# Mutating a minibinder against a DUF1330 domain protein

An arginine stands out from the largely uncharged helices and strands that form this binding site. The target is a DUF1330 domain-containing protein from Alphaproteobacteria, possibly one domain of a longer chain, and the binder is a 63-residue miniprotein. All structures and outcomes here are computed, and none has been tested by experiment.

Target sequence: MAAYVIVDSHIKNLEGMQEYIDKVGATLQPHGGQPIIAGTNIEIVEGDWNPNRVVVVQFPSMDAAKAWYNSPAYQEILPIRTANTDDKVILVEGL

Starting binder sequence: SSSEESSEEKEEKLWRLFFAYMFFKEYYERMKKEGGENGEELKEAEKLYKKLKKMLKEFLQNQ

Here is the predicted structure of the unmutated complex.
Amino acid sequence: MAAYVIVDSHIKNLEGMQEYIDKVGATLQPHGGQPIIAGTNIEIVEGDWNPNRVVVVQFPSMDAAKAWYNSPAYQEILPIRTANTDDKVILVEGL
Amino acid sequence: SSSEESSEEKEEKLWRLFFAYMFFKEYYERMKKEGGENGEELKEAEKLYKKLKKMLKEFLQNQ
Repeated sequence: MAAYVIVDSHIKNLEGMQEYIDKVGATLQPHGGQPIIAGTNIEIVEGDWNPNRVVVVQFPSMDAAKAWYNSPAYQEILPIRTANTDDKVILVEGL
Repeated sequence: SSSEESSEEKEEKLWRLFFAYMFFKEYYERMKKEGGENGEELKEAEKLYKKLKKMLKEFLQNQ
């Protein structure tokens, strides 16, 4: 069963994100990450919520998604994202 | 042929284009919203994110 990392991205300091942006793709590749959604054009249809930029990455399994998140390579750059954003991140298992 | 990029190399390029496009589009939009004295920098930022978008679209079409 595929799994998905879903991010509602709220970047506070864009320049601070440069190193993260340069490195994050390489952390995803060994775990089978596949870009699905860039989230650059969002329409709010209903509900009182305020997504800013939605990013979706697909993994071959929930185990693969968790292995990526907990990998040394990703963990090394994760503090860059948490320091420079108010991102909301979830992992969701598909059917 | 033996000169073609590997699947791994193509995937790496996709990820770099994906995140670069998102980064520079965000950069452009923030600069545009703030306005001010950076008119030349704004034009350069616009050219860059649009070029990245085009490269990403072409990459996806050639998959």

The binder meets the target through its first helix, where every mutation lies unless stated otherwise. Each design is built on and compared with the working design, the best one so far, beginning with the starting binder.

1. Phe18Leu comes out behind in the prediction. The original ring lies against target Pro35, Ile37, Ala38 and Val55, whereas the leucine variant cannot be placed reliably on the target. Leucine is also hydrophobic, but it may be too small to cover this stretch of strand. The working design keeps Phe18.

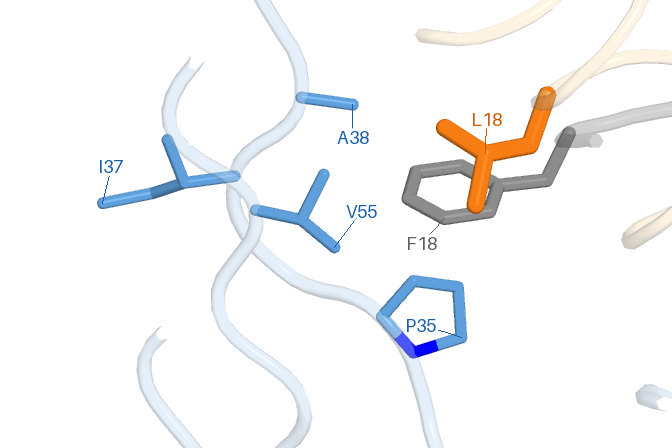
Phe18Leu beside target Pro35, Ile37, Ala38 and Val55, with the old side chain gray, the new one orange and target residues blue. Here and below, any dashes link polar atoms that lie close in one sampled model; the text goes by what most predictions agree on, which may be fewer bonds.

2. Glu8Asp/Glu26Asp/Glu29Asn scores below the working design and is set aside. Binder Glu8 makes a backbone hydrogen bond to target Gln29, while Glu26 and Glu29 form salt bridges with target Arg53. The variant's binding geometry is uncertain. Shortening one acid and removing the other's charge could weaken the pairing with arginine, although no mutation is tested alone here.

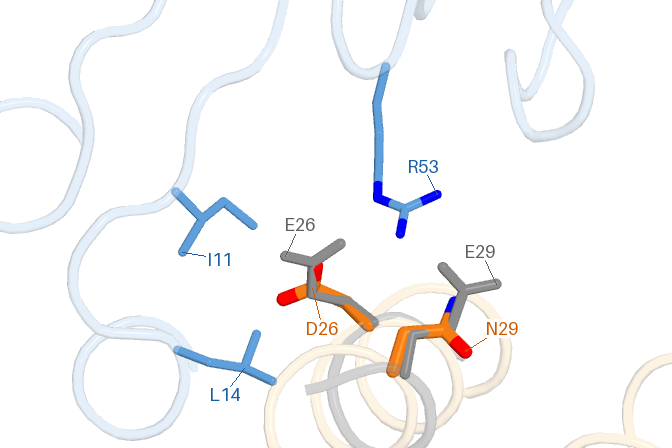
Glu26Asp and Glu29Asn near target Ile11, Leu14 and Arg53, with the variant laid onto the earlier design's pose.

3. Glu11Gln is predicted to be beneficial. Like the glutamate, the glutamine rests against target Gln29 and hydrogen-bonds to Gln34, but it adds a hydrogen bond to the backbone of Gly33. An amide can donate to a backbone carbonyl where a carboxylate cannot, which plausibly explains the gain. This becomes the working design.

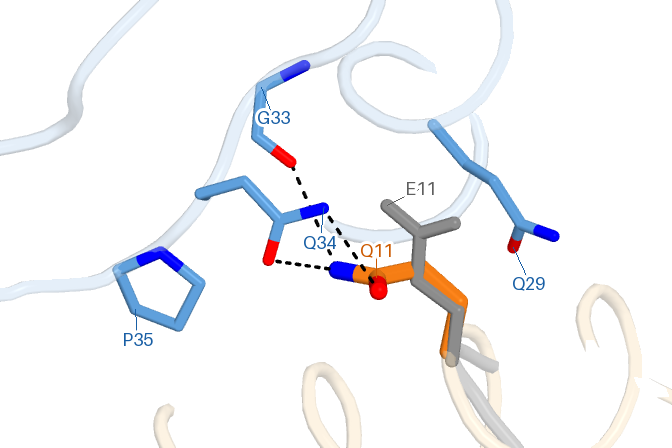
Glu11Gln with target Gln29, Gly33, Gln34 and Pro35.

4. Glu8Tyr/Arg30Trp is computed to be unfavorable. Tyr8 keeps the backbone bond to target Gln29 and also leans against that residue. Arg30, however, had hydrogen-bonded to the backbone of target Ile11 and Lys12 and touched Ile11 and Leu14, and tryptophan makes no lasting contact. Binder Met22 also loses target Val55. The lost loop bonds are a likely cause, and neither mutation is kept.

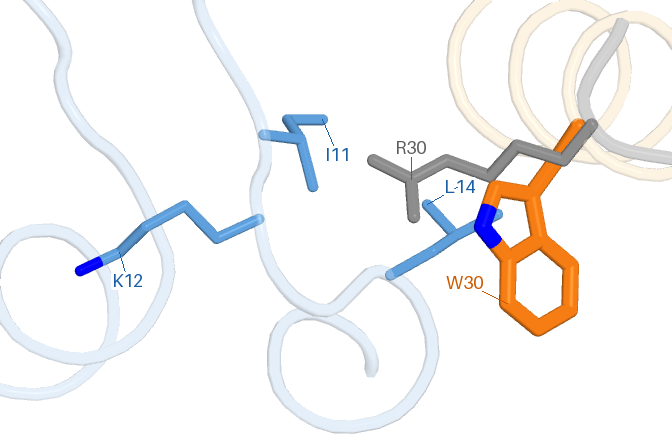
Arg30Trp near target Ile11, Lys12 and Leu14.

5. Lys53Arg, in the binder's second helix, is predicted to be neutral. Neither side chain engages the target consistently, and the charge is conserved. Elsewhere, binder Phe19 gains contact with target Gly25, while Met22 loses a backbone hydrogen bond to target Arg53. The lysine stays.

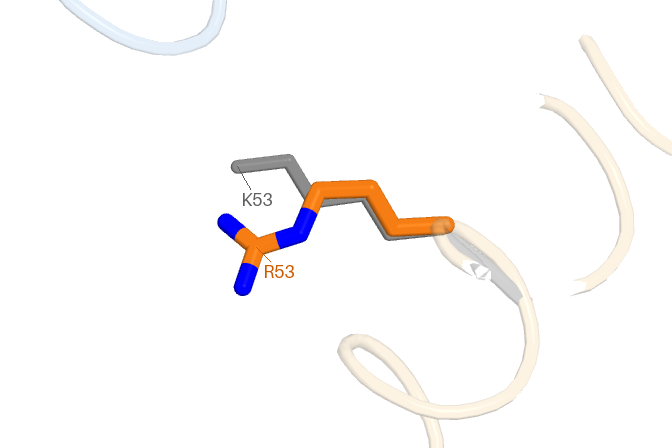
Lys53Arg, with no target residue close enough to be drawn.

6. Glu12Gly/Tyr21Ile scores far below the working design and is dropped. Glu12 only grazes target Gln29, and Tyr21 sits against Ala38; after mutation, no dependable pose emerges. Glycine tends to destabilize helices and isoleucine lacks the ring's reach, so either could be responsible.

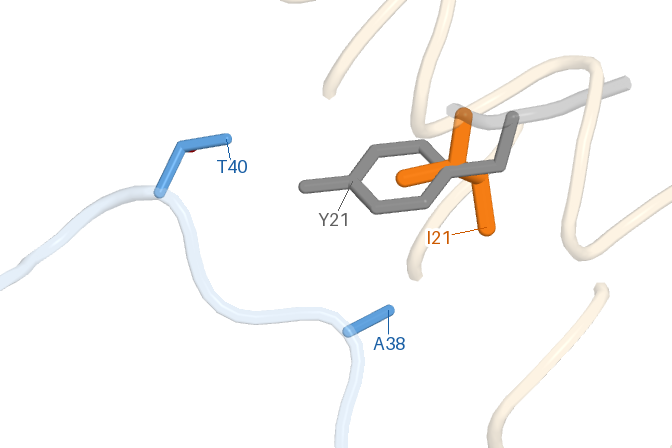
Tyr21Ile beside target Ala38 and Thr40.

7. With Trp15Asn/Phe19Ala/Glu26Trp, the design is expected to be a much weaker binder. Trp15 spans target Gly25, Leu28, Gly33, Gln34, Pro35 and Val57, Phe19 covers Ile21, Val24 and Leu28, and Glu26 pairs with Arg53. The variant has no convincing placement, probably because it gives up both hydrophobic bulk and a salt bridge. It is discarded.

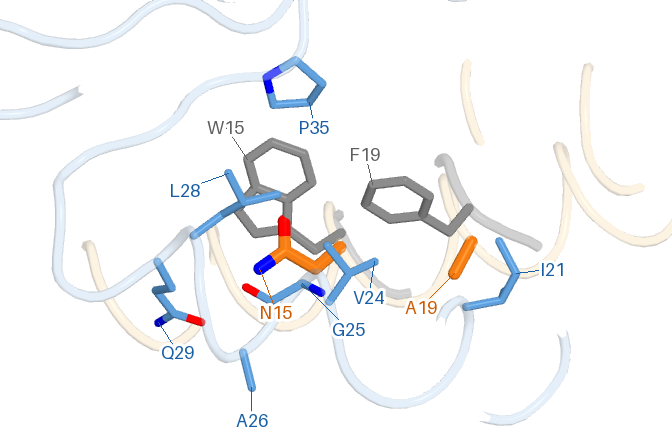
Trp15Asn and Phe19Ala near target Ile21, Val24, Leu28 and Pro35, with the variant laid onto the earlier design's pose.

8. Glu29Ser leaves the prediction essentially unchanged. In the working design, this glutamate now only brushes target Arg53, and serine does the same, while binder Tyr21 gains contact and a hydrogen bond with target Thr40. The acid at this position therefore seems dispensable, but the mutation brings no advantage and is not adopted.

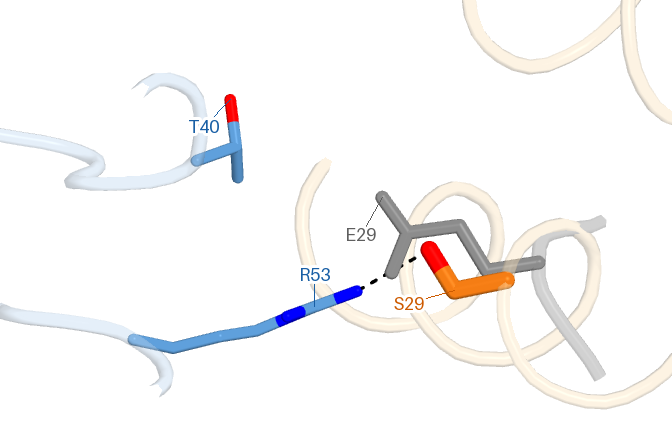
Glu29Ser near target Thr40 and Arg53.

9. Glu12Ala/Trp15Phe comes out far behind in the prediction. Ala12, like the glutamate, makes only glancing contact with target Gln29. Phe15 retains Gly25, Leu28, Gly33 and Pro35 and picks up Gln29, but no longer reaches Gln34 or Val57. Binder Met22 also loses target Ala38, while Tyr21 gains Thr40. The smaller ring probably underfills the space between the target's helix and strands, and the pair is left behind.

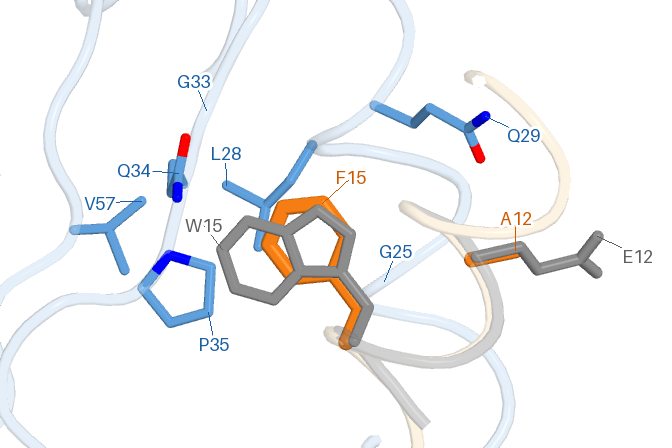
Trp15Phe and Glu12Ala with target Leu28, Gln29, Gln34, Pro35 and Val57.

10. Gln11His/Phe23Asn/Lys25Thr is predicted to be strongly deleterious and is not retained. It replaces the glutamine bonded to target Gly33 and Gln34, the ring against Leu14, Gln18 and Ile21, and the lysine beside Thr40. No trustworthy complex results. A small polar asparagine seems ill suited to the target's leucine and isoleucine, but the three effects cannot be separated.

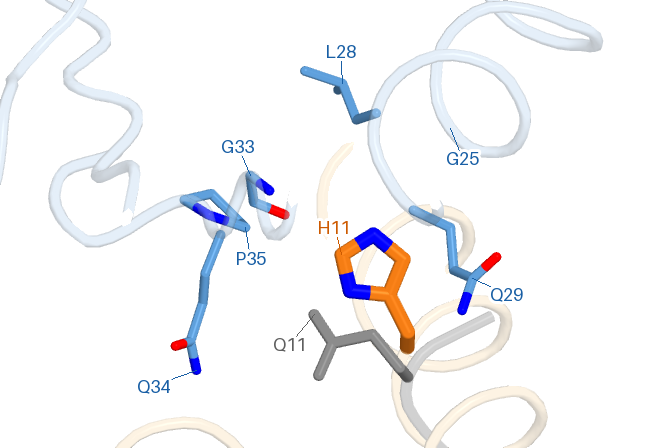
Gln11His near target Gln29, Gly33 and Gln34.

11. Leu14Val/Glu26Asp is computed to be highly unfavorable. Binder Leu14 normally touches target Pro35, while Glu26 lies along target Leu14 and pairs with Arg53. Both replacements are shorter, and valine is a poorer helix former. As in design 2, which also carries Asp26, the pose becomes uncertain, hinting that glutamate's length matters. Both original residues stay.

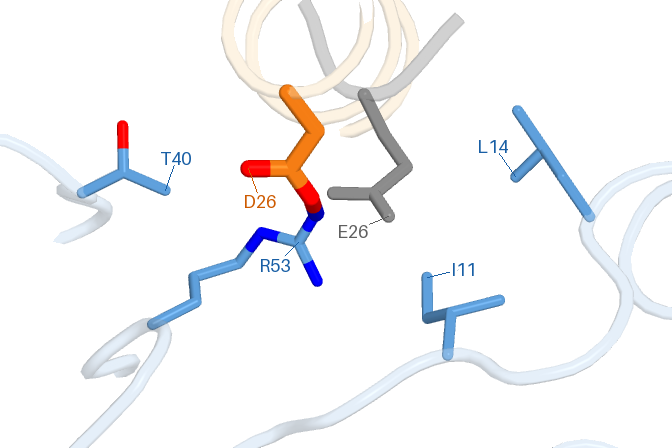
Glu26Asp near target Ile11, Leu14, Thr40 and Arg53.

12. Trp15Leu/Phe18Trp/Phe19Val falls far below the working design in the prediction. The original rings together cover the target from Ile21 and Leu28 across to Pro35 and Val55, and the variant finds no reliable position there. All the replacements are hydrophobic, which suggests that size and shape matter too. None is carried forward.

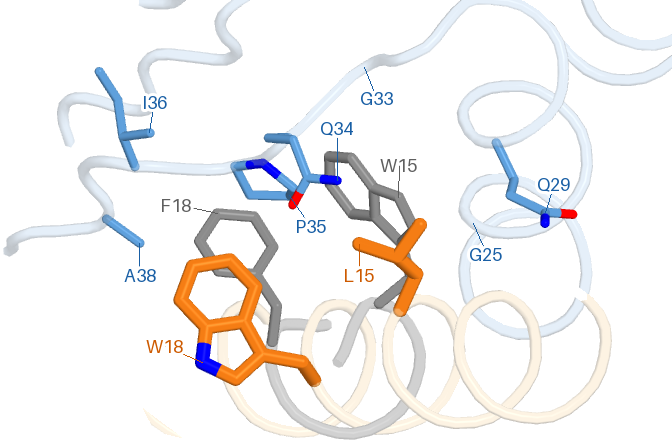
Trp15Leu and Phe18Trp near target Gly25, Gln34, Pro35 and Ala38.

13. Glu12Ala/Lys25Glu comes out ahead in the prediction. Ala12 now makes a backbone hydrogen bond to target Gln29. Where Lys25 simply touched target Thr40, Glu25 hydrogen-bonds to it and forms a salt bridge with Arg53. Binder Phe19 gains target Gly25, and Met22 loses its backbone bond to Arg53. Reversing the charge beside an arginine is an appealing explanation, though Ala12 may contribute. Both enter the working design, and Ala12's presence here points further to Trp15Phe as the problem in design 9.

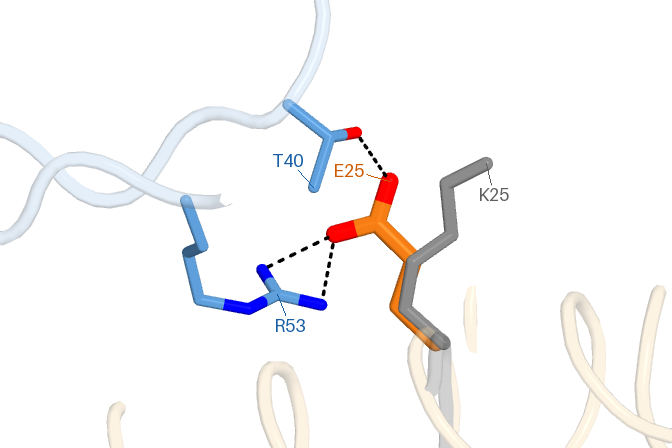
Lys25Glu with target Thr40 and Arg53.

14. Glu8Asp/Phe23Leu is expected to be a weaker binder. Asp8 preserves the backbone bond to target Gln29, and Leu23 meets target Leu14 and Ile21 just as the phenylalanine does. These unchanged contacts do not explain the decline. The working design stays as it is.

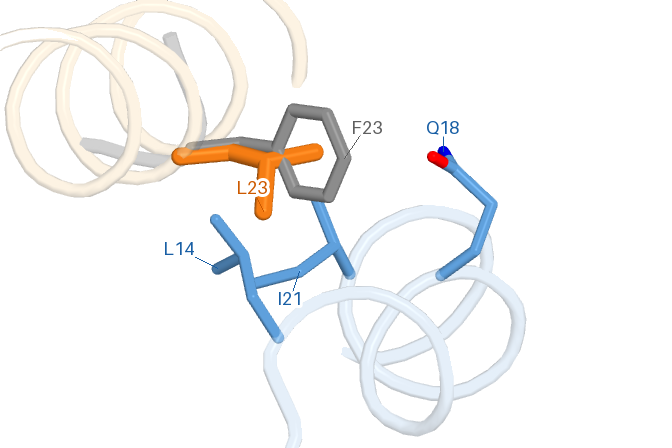
Phe23Leu beside target Leu14, Gln18 and Ile21.

15. Phe23Met/Glu25Asp scores below the working design. Met23 keeps target Leu14 and Ile21 and extends to Gln18. Asp25 lies against target Arg53 and keeps the salt bridge, but loses the hydrogen bond to Thr40. The shorter acid may be unable to serve both partners, or flexible methionine may fit less well than a ring. Neither is kept.

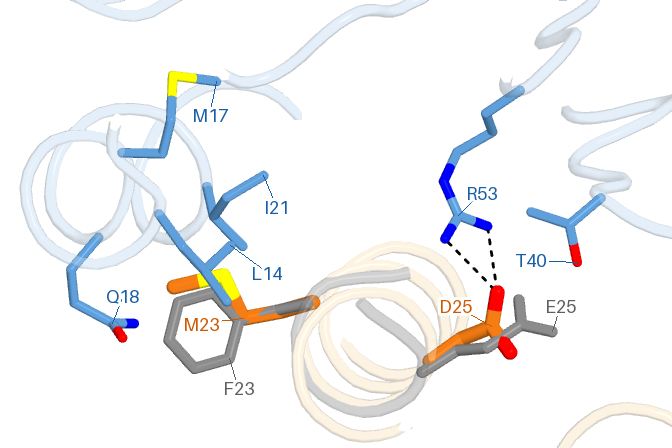
Phe23Met and Glu25Asp near target Leu14, Gln18, Ile21, Thr40 and Arg53.

16. Phe23Tyr/Tyr27Arg/Glu29Leu is computed to be favorable. Tyr23 maintains the ring's contacts with target Leu14 and Ile21, and Arg27 takes the old tyrosine's place against Leu14. Leu29 settles against target Thr40, where the glutamate had ceased to make any stable contact. That added nonpolar surface may help, but its share is not isolated. All three join the working design.

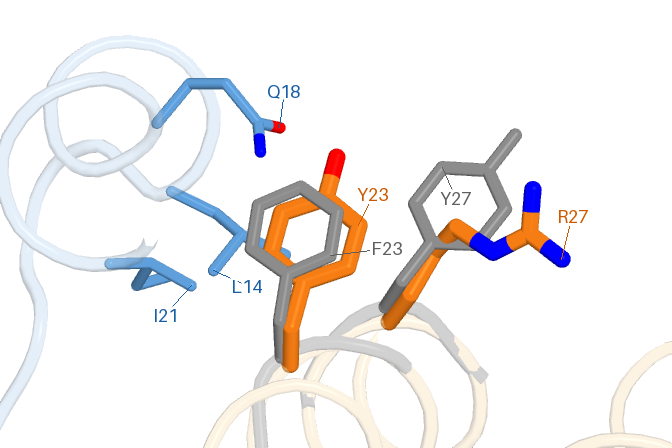
Phe23Tyr and Tyr27Arg beside target Leu14, Gln18 and Ile21.

17. Tyr21Phe/Gly39Pro scores about level with the working design. Without the hydroxyl, the ring at binder position 21 only skims target Ala38. Position 39, in the second helix, has no persistent target contact as either glycine or proline. Both changes appear peripheral, and neither is taken up.

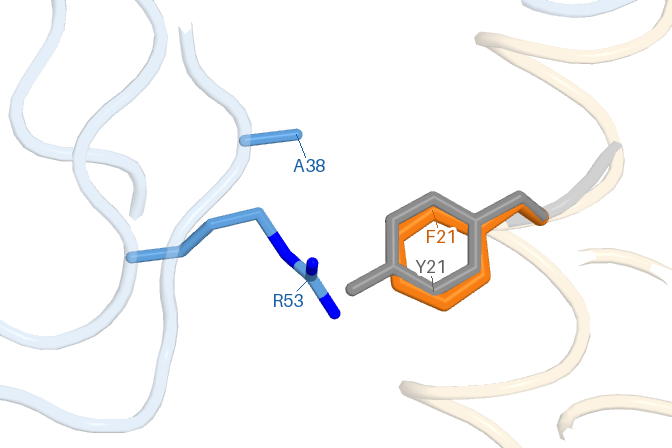
Tyr21Phe near target Ala38 and Arg53.

18. Glu8Asp alone is predicted to be neutral, and Glu8 stays. The hydrogen bond to target Gln29 survives, as is reasonable for a backbone interaction. This suggests that the declines in designs 2 and 14 came from the accompanying mutations, which in design 14 means Phe23Leu.

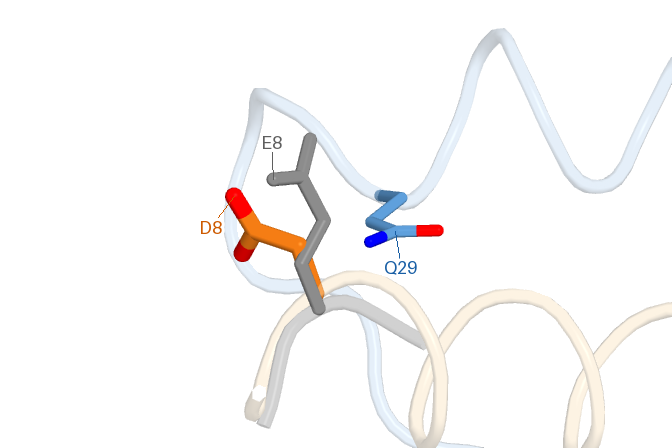
Glu8Asp beside target Gln29.

Design 16 is the best overall, carrying Glu11Gln/Glu12Ala/Phe23Tyr/Lys25Glu/Tyr27Arg/Glu29Leu. It is expected to be a much stronger binder than the starting sequence, and its interface is modelled with confidence.

Final binder sequence: SSSEESSEEKQAKLWRLFFAYMYFEERYLRMKKEGGENGEELKEAEKLYKKLKKMLKEFLQNQ

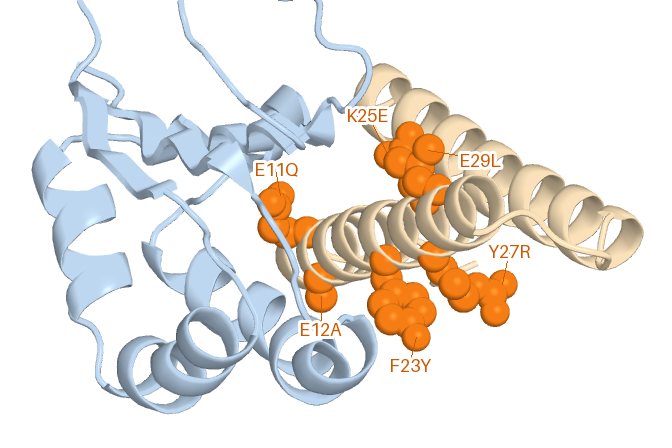
The whole final complex, with the target pale blue, the binder pale orange and side chains that differ from the start as orange spheres.

The predictions favor a helix with a large aromatic center: binder Trp15 between target Leu28, Pro35 and Val57, Phe18 over Pro35, Ile37, Ala38 and Val55, and Phe19 against Val24 and Leu28. Binder Leu14 and Met22 flank these rings, and position 23 appears to prefer another ring against target Leu14 and Ile21. Among these positions, only Phe18 is tested alone.

Around that center, the predictions favor polar side chains with suitable reach: binder Gln11 for target Gly33 and Gln34, Glu25 and Glu26 for target Arg53, and Arg30 for the backbone of the target's Ile11 loop. Alanine at binder position 12, arginine at 27 and leucine at 29 are compatible with this arrangement, while positions 8, 39 and 53 tolerate conservative or peripheral changes. The computed results argue against shrinking the central rings, shortening the acids that face target Arg53, or giving up the loop hydrogen bonds for bulk.